Scientist: Our target is the ASCH domain-containing protein from Bdellovibrionales, and the binder is a nanobody. Each chain is numbered straight through from its first residue.
Target sequence: MKIGLYLDQVAMHILNRGIFVSCEPVDRIESAQPGLVDERLSEVGMVYLVCDTEKEIQGKAKLTDAFITTYGDPDPIMLEHMGFKDKPERFKTEYAGLFKHQFPEDPLMDETELFVCIYEPVKDS
Starting nanobody, our first baseline: QVQLVESGGGLVQAGGSLRLSCAASERPDDGSRMGWFRQAPGKEREFVAAISWFSDDTDYADSVKGRFTISRDNNKNTISLQMNSLKPEDTAVYYCAAAFGFTFGPSEEDFDHWGQGTQVTVSS

In silico complex, binder last:
Amino acid sequence: MKIGLYLDQVAMHILNRGIFVSCEPVDRIESAQPGLVDERLSEVGMVYLVCDTEKEIQGKAKLTDAFITTYGDPDPIMLEHMGFKDKPERFKTEYAGLFKHQFPEDPLMDETELFVCIYEPVKDS
Amino acid sequence: QVQLVESGGGLVQAGGSLRLSCAASERPDDGSRMGWFRQAPGKEREFVAAISWFSDDTDYADSVKGRFTISRDNNKNTISLQMNSLKPEDTAVYYCAAAFGFTFGPSEEDFDHWGQGTQVTVSS
């Protein structure tokens, strides 16, 4: 079991009701914590302690999949879990809106790499 | 915790129109979308329409496409549902719902917060 998957309130709400999918530009992850993408890719199957931003433990989650995709050709597995099954253009429209909100000065291009992690909640017994 | 309050329900003759509103108690800055579900007596609650916070994209159930229009007012933290060409089968309690995060499925499980509902009755 690995210590610390730090989630904000929105991500925790999603995980509490089911599968949580993170989808972030590779360059932003690597700028904040170099090597994290490779580390997470090697940790598929691991269980994490889930913590809020005040570092209080909220539960456990299993990393069930991790991969790199692109904005211009998004992975069908990611699309399905996010509610965009067979709708890649719909994903691109919504993600562009989110990206513009979060990073208003940065370009979003078809070749922009996105790091995808899929987590399932683990019930304590 | 966000609270959702519906208004605008009532009794209307078939072919008529109603406009529902839903006010959210907090700004949905981290919300992916808001929408409407409805539940007729003896039936399961079903998706009606939703509008994205991140874009202007909308989703509609097939049964209401072309008759219902969802819209939002960012300044008032509200969404509205314009219901035209109403039919008796549109009779239901209509619930406002909000989803947070980047999740866009049409199921009840994809929405986090719910209003108390407003009754819409369409007479023949």
């Amino acid at each position: 079991m690995k210590i610390g998957l730090y989630l904000d309130q929105v991500a925790m709400h999603i995980l509490n009701r089911g599968i949580f999918v993170s989808c972030e530009p590779v360059d932003r992850i690597e700028s904040a914590q170099p090597g994290l993408v490779d580390e997470r890719l090697s940790e598929v199957g691991m269980v994490y302690l889930v913590c809020d931003t005040e570092k209080e433990i909220q539960g456990k989650a299993k990393l069930t999949d991790a991969f790199i995709t692109t904005y211009g050709d998004p992975d069908p597995i990611m699309l399905e879990h996010m509610g965009f099954k067979d709708k890649p253009e719909r994903f691109k429209t919504e993600y562009a809106g989110l990206f513009k909100h979060q990073f208003p000065e940065d370009p979003l291009m078809d070749e922009t790499e996105l790091f995808v992690c899929i987590y399932e909640p683990v019930k304590d017994s | 915790q966000v609270q959702l309050v519906e208004s605008g329900g009532g009794l209307v003759q078939a072919g008529g129109s109603l406009r529902l509103s839903c006010a959210a108690s907090e700004r949905p800055d981290d919300g992916s979308r808001m929408g409407w579900f409805r539940q007729a007596p003896g039936k399961e609650r079903e998706f009606v329409a939703a509008i994205s916070w991140f874009s202007d994209d909308t989703d509609y159930a097939d049964s209401v496409k072309g008759r219902f229009t969802i819209s939002r007012d960012n300044n008032k933290n509200t969404i509205s549902l314009q219901m035209n060409s109403l039919k008796p089968e549109d009779t239901a309690v209509y619930y406002c719902a909000a989803a947070f995060g980047f999740t866009f499925g049409p199921s009840e499980e994809d929405f986090d917060h719910w209003g108390q509902g407003t009754q819409v009755t369409v007479s023949s």
Every structure and every verdict on binding here comes from computation; nobody has measured any of it.

Scientist: The first design makes two replacements in the nanobody, P28T in CDR1 and F104G in CDR3. How does it compare with the baseline?

Colleague: The modelled interface improves, so this design becomes the baseline. F104 packs against the target's F84 and E94, and its backbone hydrogen-bonds with the backbone of M82. G104 gives up the packing but keeps that backbone bond. T28, like P28, has no firm contact. Elsewhere, the binder's D30 gains a hydrogen bond to Q102 and its R33 a salt bridge with E94. Perhaps losing the bulky ring lets the loop settle better, though the two replacements aren't separated.

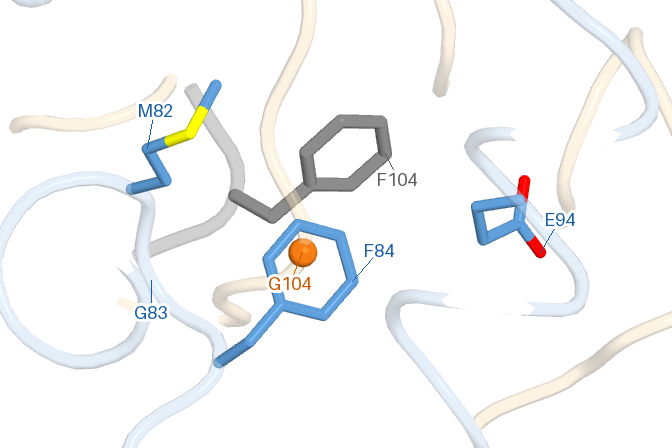
F104G in the nanobody, with the old side chain in gray, the new one in orange and the target's M82, G83, F84 and E94 in blue. Dashes in these pictures mark polar contacts in a single prediction; only those that persist from model to model count as bonds in the text.

Scientist: Next, G104F puts the phenylalanine back, and E109P comes with it, also in CDR3.

Colleague: That design is predicted to bind far worse, and the baseline stays. In the baseline, G104 pairs with M82 through its backbone, and the backbone of E109 hydrogen-bonds to the target's R17. With both replaced, the model no longer places the binder with any confidence, so there are no new contacts to read. Proline is rigid and uncharged, a doubtful stand-in for an acid beside an arginine, but the loss can't be pinned on either change.

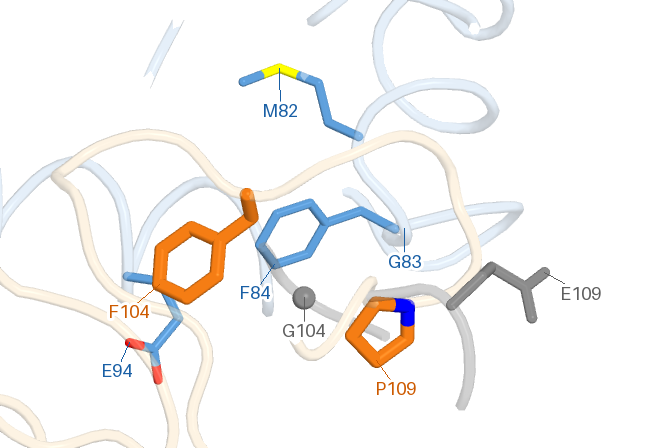
G104F and E109P laid onto the earlier design's pose, near the target's M82, G83, F84 and E94.

Scientist: Now two neighbors in CDR3: G101F and F102L.

Colleague: A predicted gain, and a new baseline. G101 only grazes V10 and I14 of the target, whereas F101 packs on Q9, V10, H13 and F20. L102 keeps most of what F102 touches, namely M82, F84, F91, E94 and Y95, and lets go of L98. Some contacts disappear, including the salt bridge from R33 to E94, while the side chain of T103 picks up a hydrogen bond to M82's backbone. The likely benefit is the greasy surface F101 covers, with the pair tested only together.

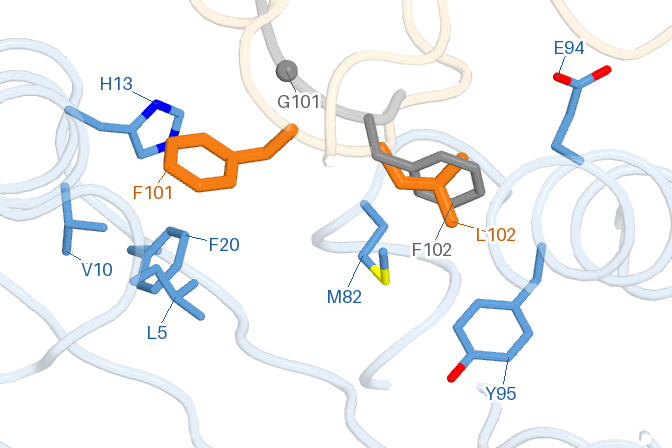
G101F and F102L beside the target's L5, V10, H13, F20, M82, E94 and Y95.

Scientist: The following design replaces the next two residues, T103S and G104T.

Colleague: It underperforms in silico by a wide margin, so the baseline holds. T103 hydrogen-bonds to the backbone of M82, and G104 uses its own backbone to bond with both M82 and R90. In the new design the binder has no trustworthy placement. Serine keeps threonine's hydroxyl, so chemistry alone doesn't explain much there; the added bulk at 104 may matter more, but that is a guess.

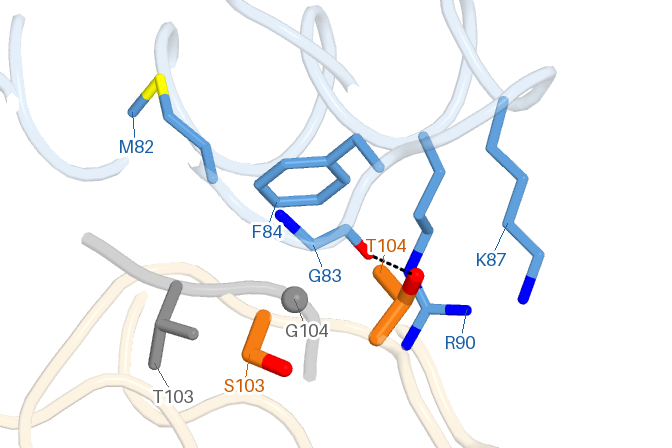
T103S and G104T, with the target's M82, G83, F84, K87 and R90.

Scientist: Then four replacements at once: D29E in CDR1, F54V in CDR2, and L102Y and G104M in CDR3.

Colleague: The modelled interface deteriorates badly, and the baseline is unchanged. All four positions are in use: D29 bonds to Q102 through its backbone, F54 packs on G97, L98 and H101, L102 fills the patch around M82, F84, F91, E94 and Y95, and G104 holds M82 and R90. Again the model can't settle on a pose. Valine covers less than phenylalanine, and tyrosine brings a polar group to a mostly greasy patch, but with four changes the cause stays open.

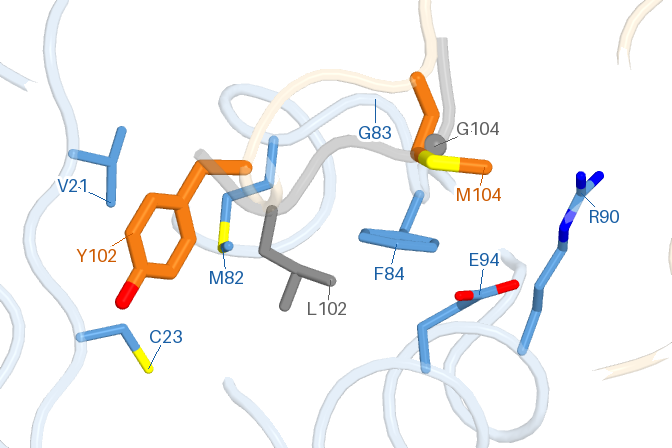
L102Y and G104M near the target's V21, C23, M82, G83, F84, R90 and E94.

Scientist: What about F54L in CDR2 with L102K in CDR3?

Colleague: Predicted to bind far worse, so nothing is carried forward. The baseline's F54 packs on G97, L98 and H101, and its L102 on M82, F84, F91, E94 and Y95. The replacements leave no reliable pose. Lysine's charge probably sits poorly among M82, F84 and F91, even with the acidic E94 nearby, though F54L could share the blame.

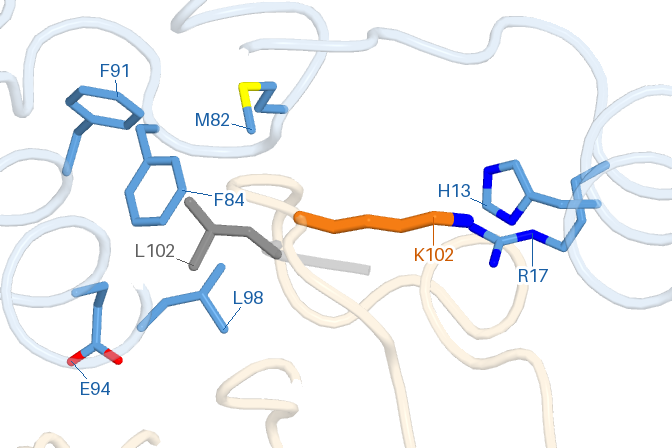
L102K laid onto the earlier design's pose, with the target's H13, R17, M82, F84, F91, E94 and L98.

Scientist: Two more in CDR3: F100V and G104Y.

Colleague: This one shows a predicted loss, plain but not as severe as the last few, and the baseline stays. V100 merely grazes the target's Q9, where F100 packs on it. Y104 keeps the backbone bond with M82, packs on G83, F84, K87 and R90, and hydrogen-bonds to K87 and R90. So more contacts don't bring a better prediction. The smaller side chain at 100 may cost something, but the contacts don't settle it.

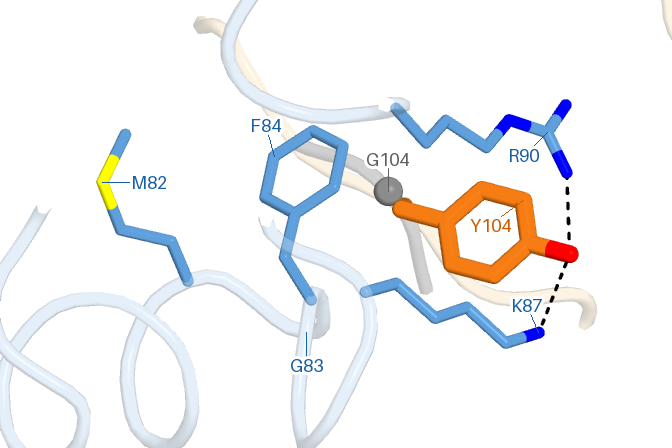
G104Y with the target's M82, G83, F84, K87 and R90.

Scientist: Another set of four: D30N in CDR1, S55V and D57I in CDR2, and F100I in CDR3.

Colleague: It outperforms the baseline in silico and replaces it. N30 keeps D30's hydrogen bond to Q102, and I100 still packs on Q9. V55 trades S55's hydrogen bond with E94 for packing on T93 and E94. D57 has a salt bridge with R90 but also sits near E94, another negative charge; I57 packs on R90, T93 and E94 instead. Removing that clash of like charges is a reasonable explanation, but no single replacement is isolated.

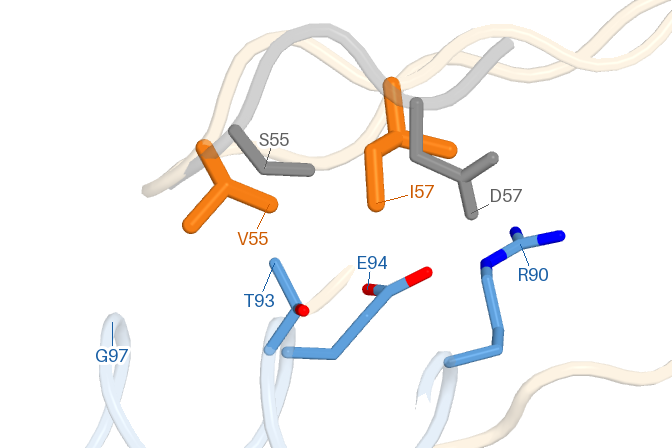
S55V and D57I beside the target's R90, T93, E94 and G97.

Scientist: Back in CDR3, T103L comes with P106D.

Colleague: The modelled interface improves again, giving us a new baseline. By this point T103 has only a faint contact with M82 and F84, while L103 packs on R17 and M82. Position 106 touches nothing on the target before or after. E109 now packs on R17 as well, and I57 loses its contact with E94. Leucine's larger greasy side chain likely helps, though P106D could act indirectly.

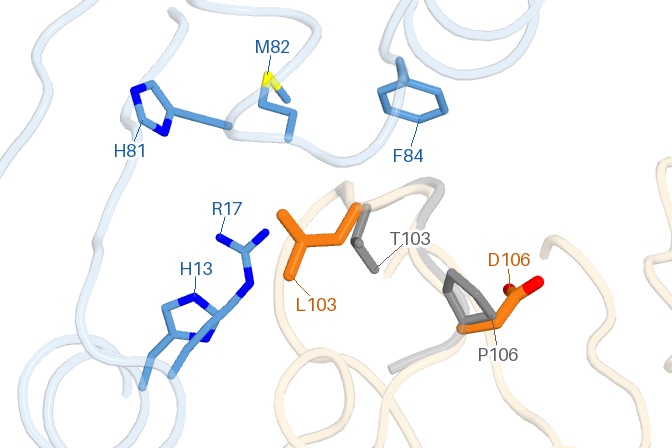
T103L and P106D, with the target's H13, R17, H81, M82 and F84.

Scientist: Next, D29V in CDR1 together with F54L in CDR2.

Colleague: A large predicted loss; the baseline remains. D29 hydrogen-bonds to the target's H101 and packs on it, and V29 has no steady contact at all. L54 still reaches G97, L98 and H101, just as F54 does. The binder's S52 also loses its hydrogen bond to E94. Valine's side chain can't hydrogen-bond, which fits the loss at H101, but the swap at 54 may contribute too.

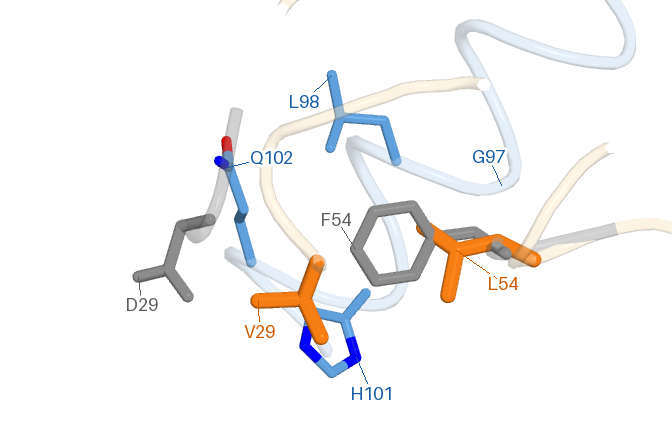
D29V and F54L near the target's G97, L98, H101 and Q102.

Scientist: And F54Y with V55L, both in CDR2?

Colleague: Far worse than the baseline, by prediction, so it goes no further. Y54 keeps L98 and H101 but drops G97. L55 swaps V55's contact with E94 for one with G97 and stays on T93. S52 again loses its bond to E94. The extra size of both side chains may disturb a close fit, and the two effects can't be told apart.

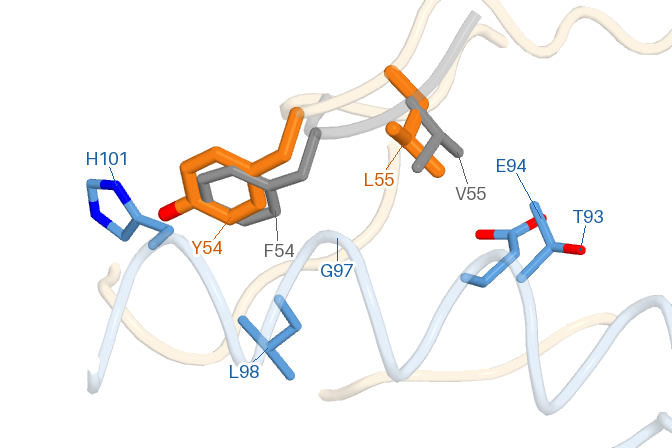
F54Y and V55L with the target's T93, E94, G97, L98 and H101.

Scientist: Now F54V in CDR2 and G104I in CDR3.

Colleague: This design underperforms heavily in silico, and the baseline stands. The contacts hardly show why. V54 still touches G97, L98 and H101, and I104 keeps the backbone bond with M82 while adding packing on G83, F84 and R90. Only V55's contact with E94 goes. Valine is smaller than phenylalanine and has no ring, so it may fill the space less well.

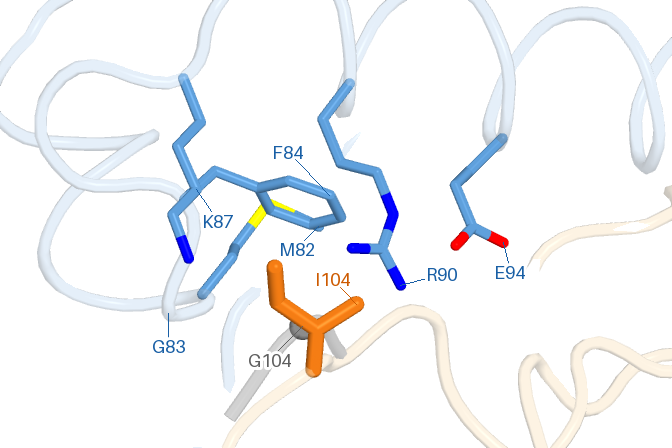
G104I beside the target's M82, G83, F84, K87, R90 and E94.

Scientist: Two acidic residues next: D59E in CDR2 and E109Q in CDR3.

Colleague: No real change is predicted, and the baseline is kept. E59 holds the same salt bridge to the target's R90 as D59, as expected when the charge is preserved. Q109 still packs on R17, as E109 does. I57 shifts its packing from R90 to E94, at no visible cost.

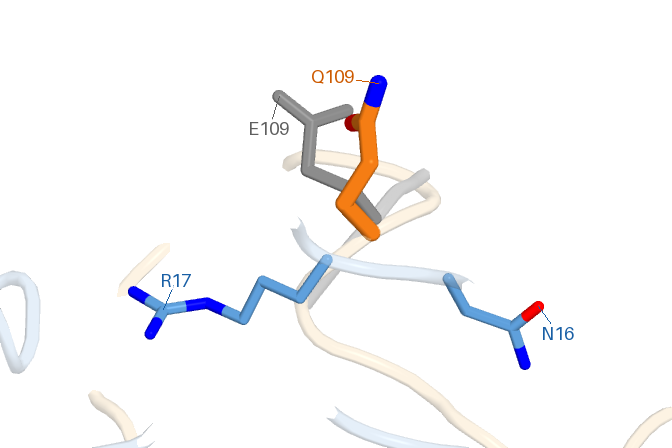
E109Q near the target's N16 and R17.

Scientist: Then L102T and L103T, side by side in CDR3.

Colleague: Much worse in the predictions, so the baseline stays. L102 packs on M82, F84, F91, E94, Y95 and L98, and T102 reaches only the first two. T103 gives up packing on R17 and M82 for hydrogen bonds to R17 and to M82's backbone. Smaller, more polar side chains probably suit this greasy patch poorly, and the new bonds don't make up for it.

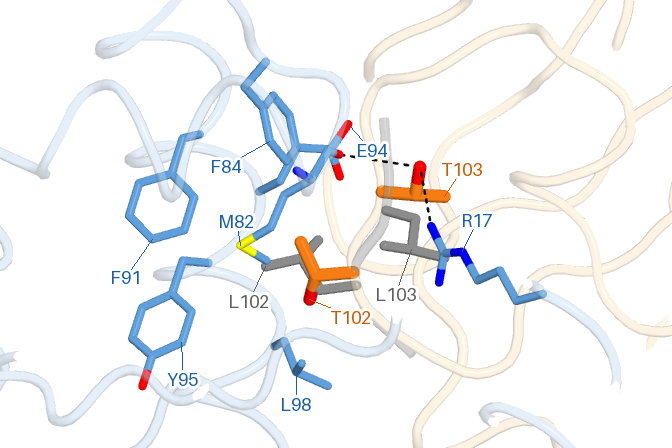
L102T and L103T with the target's R17, M82, F84, F91, E94, Y95 and L98.

Scientist: How about T28Q in CDR1, with E109Q once more?

Colleague: Level with the baseline in silico, which therefore stays. T28 has no steady contact, and Q28 does little more than brush H101. Q109 packs on R17 just as E109 does, so the negative charge at 109 doesn't seem essential.

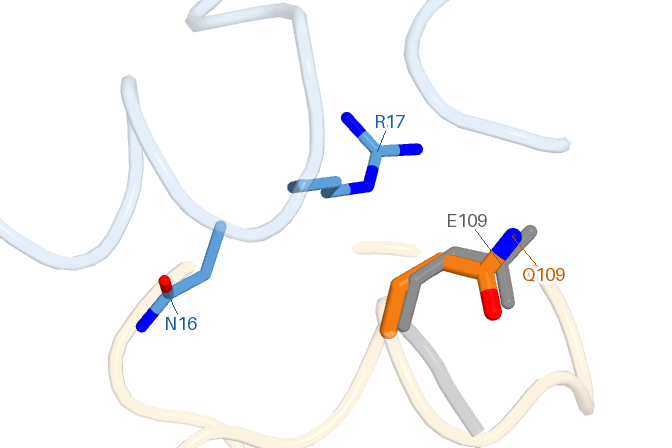
E109Q with the target's N16 and R17.

Scientist: Next come I100Y and L102F in CDR3.

Colleague: The modelled interface deteriorates sharply, and the baseline is retained. The listed contacts don't account for it: Y100 still packs on Q9, and F102 touches the same six target residues as L102. The only recorded loss is V55's contact with T93. Two larger aromatic side chains may crowd the loop, but that is only a possibility.

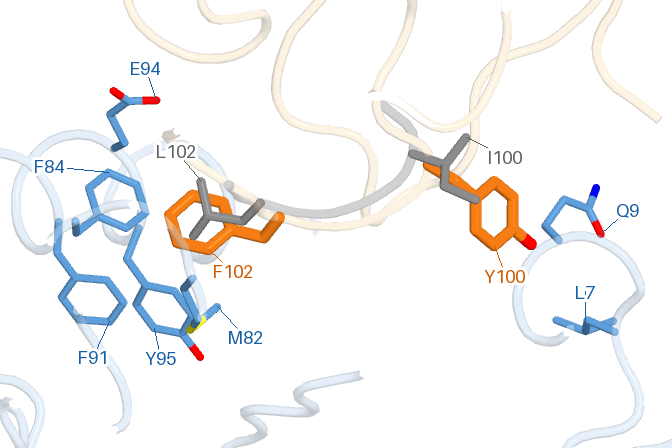
I100Y and L102F near the target's L7, Q9, M82, F84, F91, E94 and Y95.

Scientist: And F101E with G104Q, also in CDR3?

Colleague: Predicted to bind far worse, leaving the baseline in place. F101 packs on V10, H13 and F20. E101 loses all three, packing on I14 and forming a salt bridge with R17 instead. Q104 keeps the backbone bond with M82 and adds packing on G83 and F84 and a hydrogen bond to R90. A charged side chain is a poor match for the greasy surface F101 covers, which may outweigh the new salt bridge.

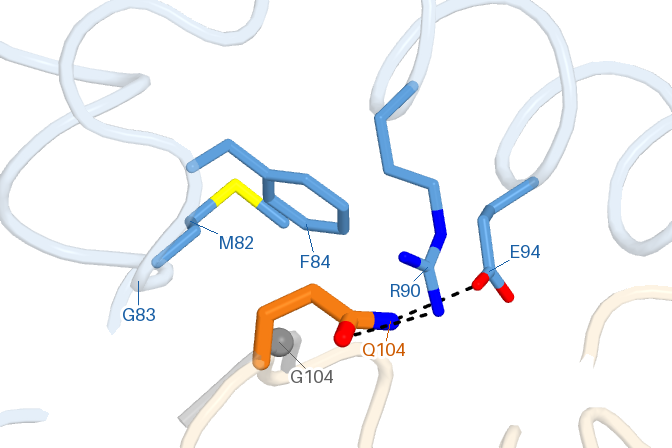
G104Q with the target's M82, G83, F84, R90 and E94.

Scientist: Which design is the overall best, then?

Colleague: The one carrying T103L and P106D, on top of the earlier gains. It is predicted to bind far better than the starting nanobody, with a confidently modelled interface.
Final nanobody: QVQLVESGGGLVQAGGSLRLSCAASERTDNGSRMGWFRQAPGKEREFVAAISWFVDITDYADSVKGRFTISRDNNKNTISLQMNSLKPEDTAVYYCAAAIFLLGGDSEEDFDHWGQGTQVTVSS

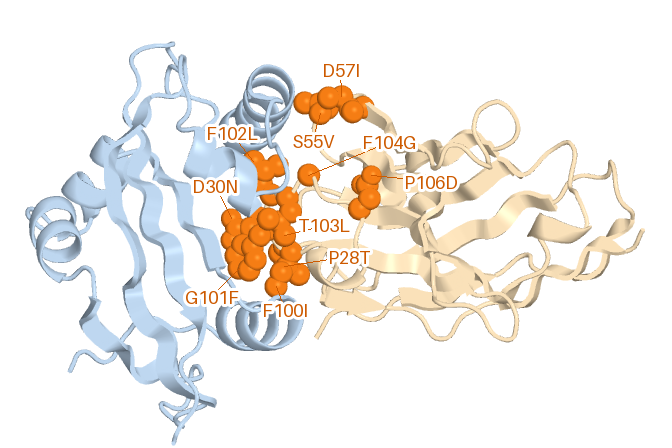
The whole final complex, with the target in pale blue, the binder in pale orange and the side chains that differ from the start as orange spheres.

Scientist: So what does this target want from a binder?

Colleague: The predictions favor a greasy CDR3 centered on positions 101 to 103. F101 covers V10, H13 and F20, L102 fills the patch from M82 to L98, and L103 packs on M82 and R17. Polar or charged replacements there all belong to designs that fall far behind. Even phenylalanine or tyrosine at 102 does so in the later backgrounds, always with other changes alongside.

Position 104 favors glycine, which pairs with M82 through its backbone. Every larger side chain put in its place comes with a predicted loss, even when it adds contacts, though never as the only replacement.

In CDR2, keep F54 against G97, L98 and H101; leucine, valine and tyrosine all appear only in losing designs, never alone. V55 and I57 suit the stretch around T93 and E94, and an acid at 59 holds R90. In CDR1, D29 looks worth keeping for H101, and N30 bonds to Q102.

Some positions are forgiving: 109 accepts glutamate or glutamine beside R17, and 28 accepts threonine or glutamine. Avoid charge in the greasy patches, bulk at 104, and the assumption that more contacts mean a better predicted binder.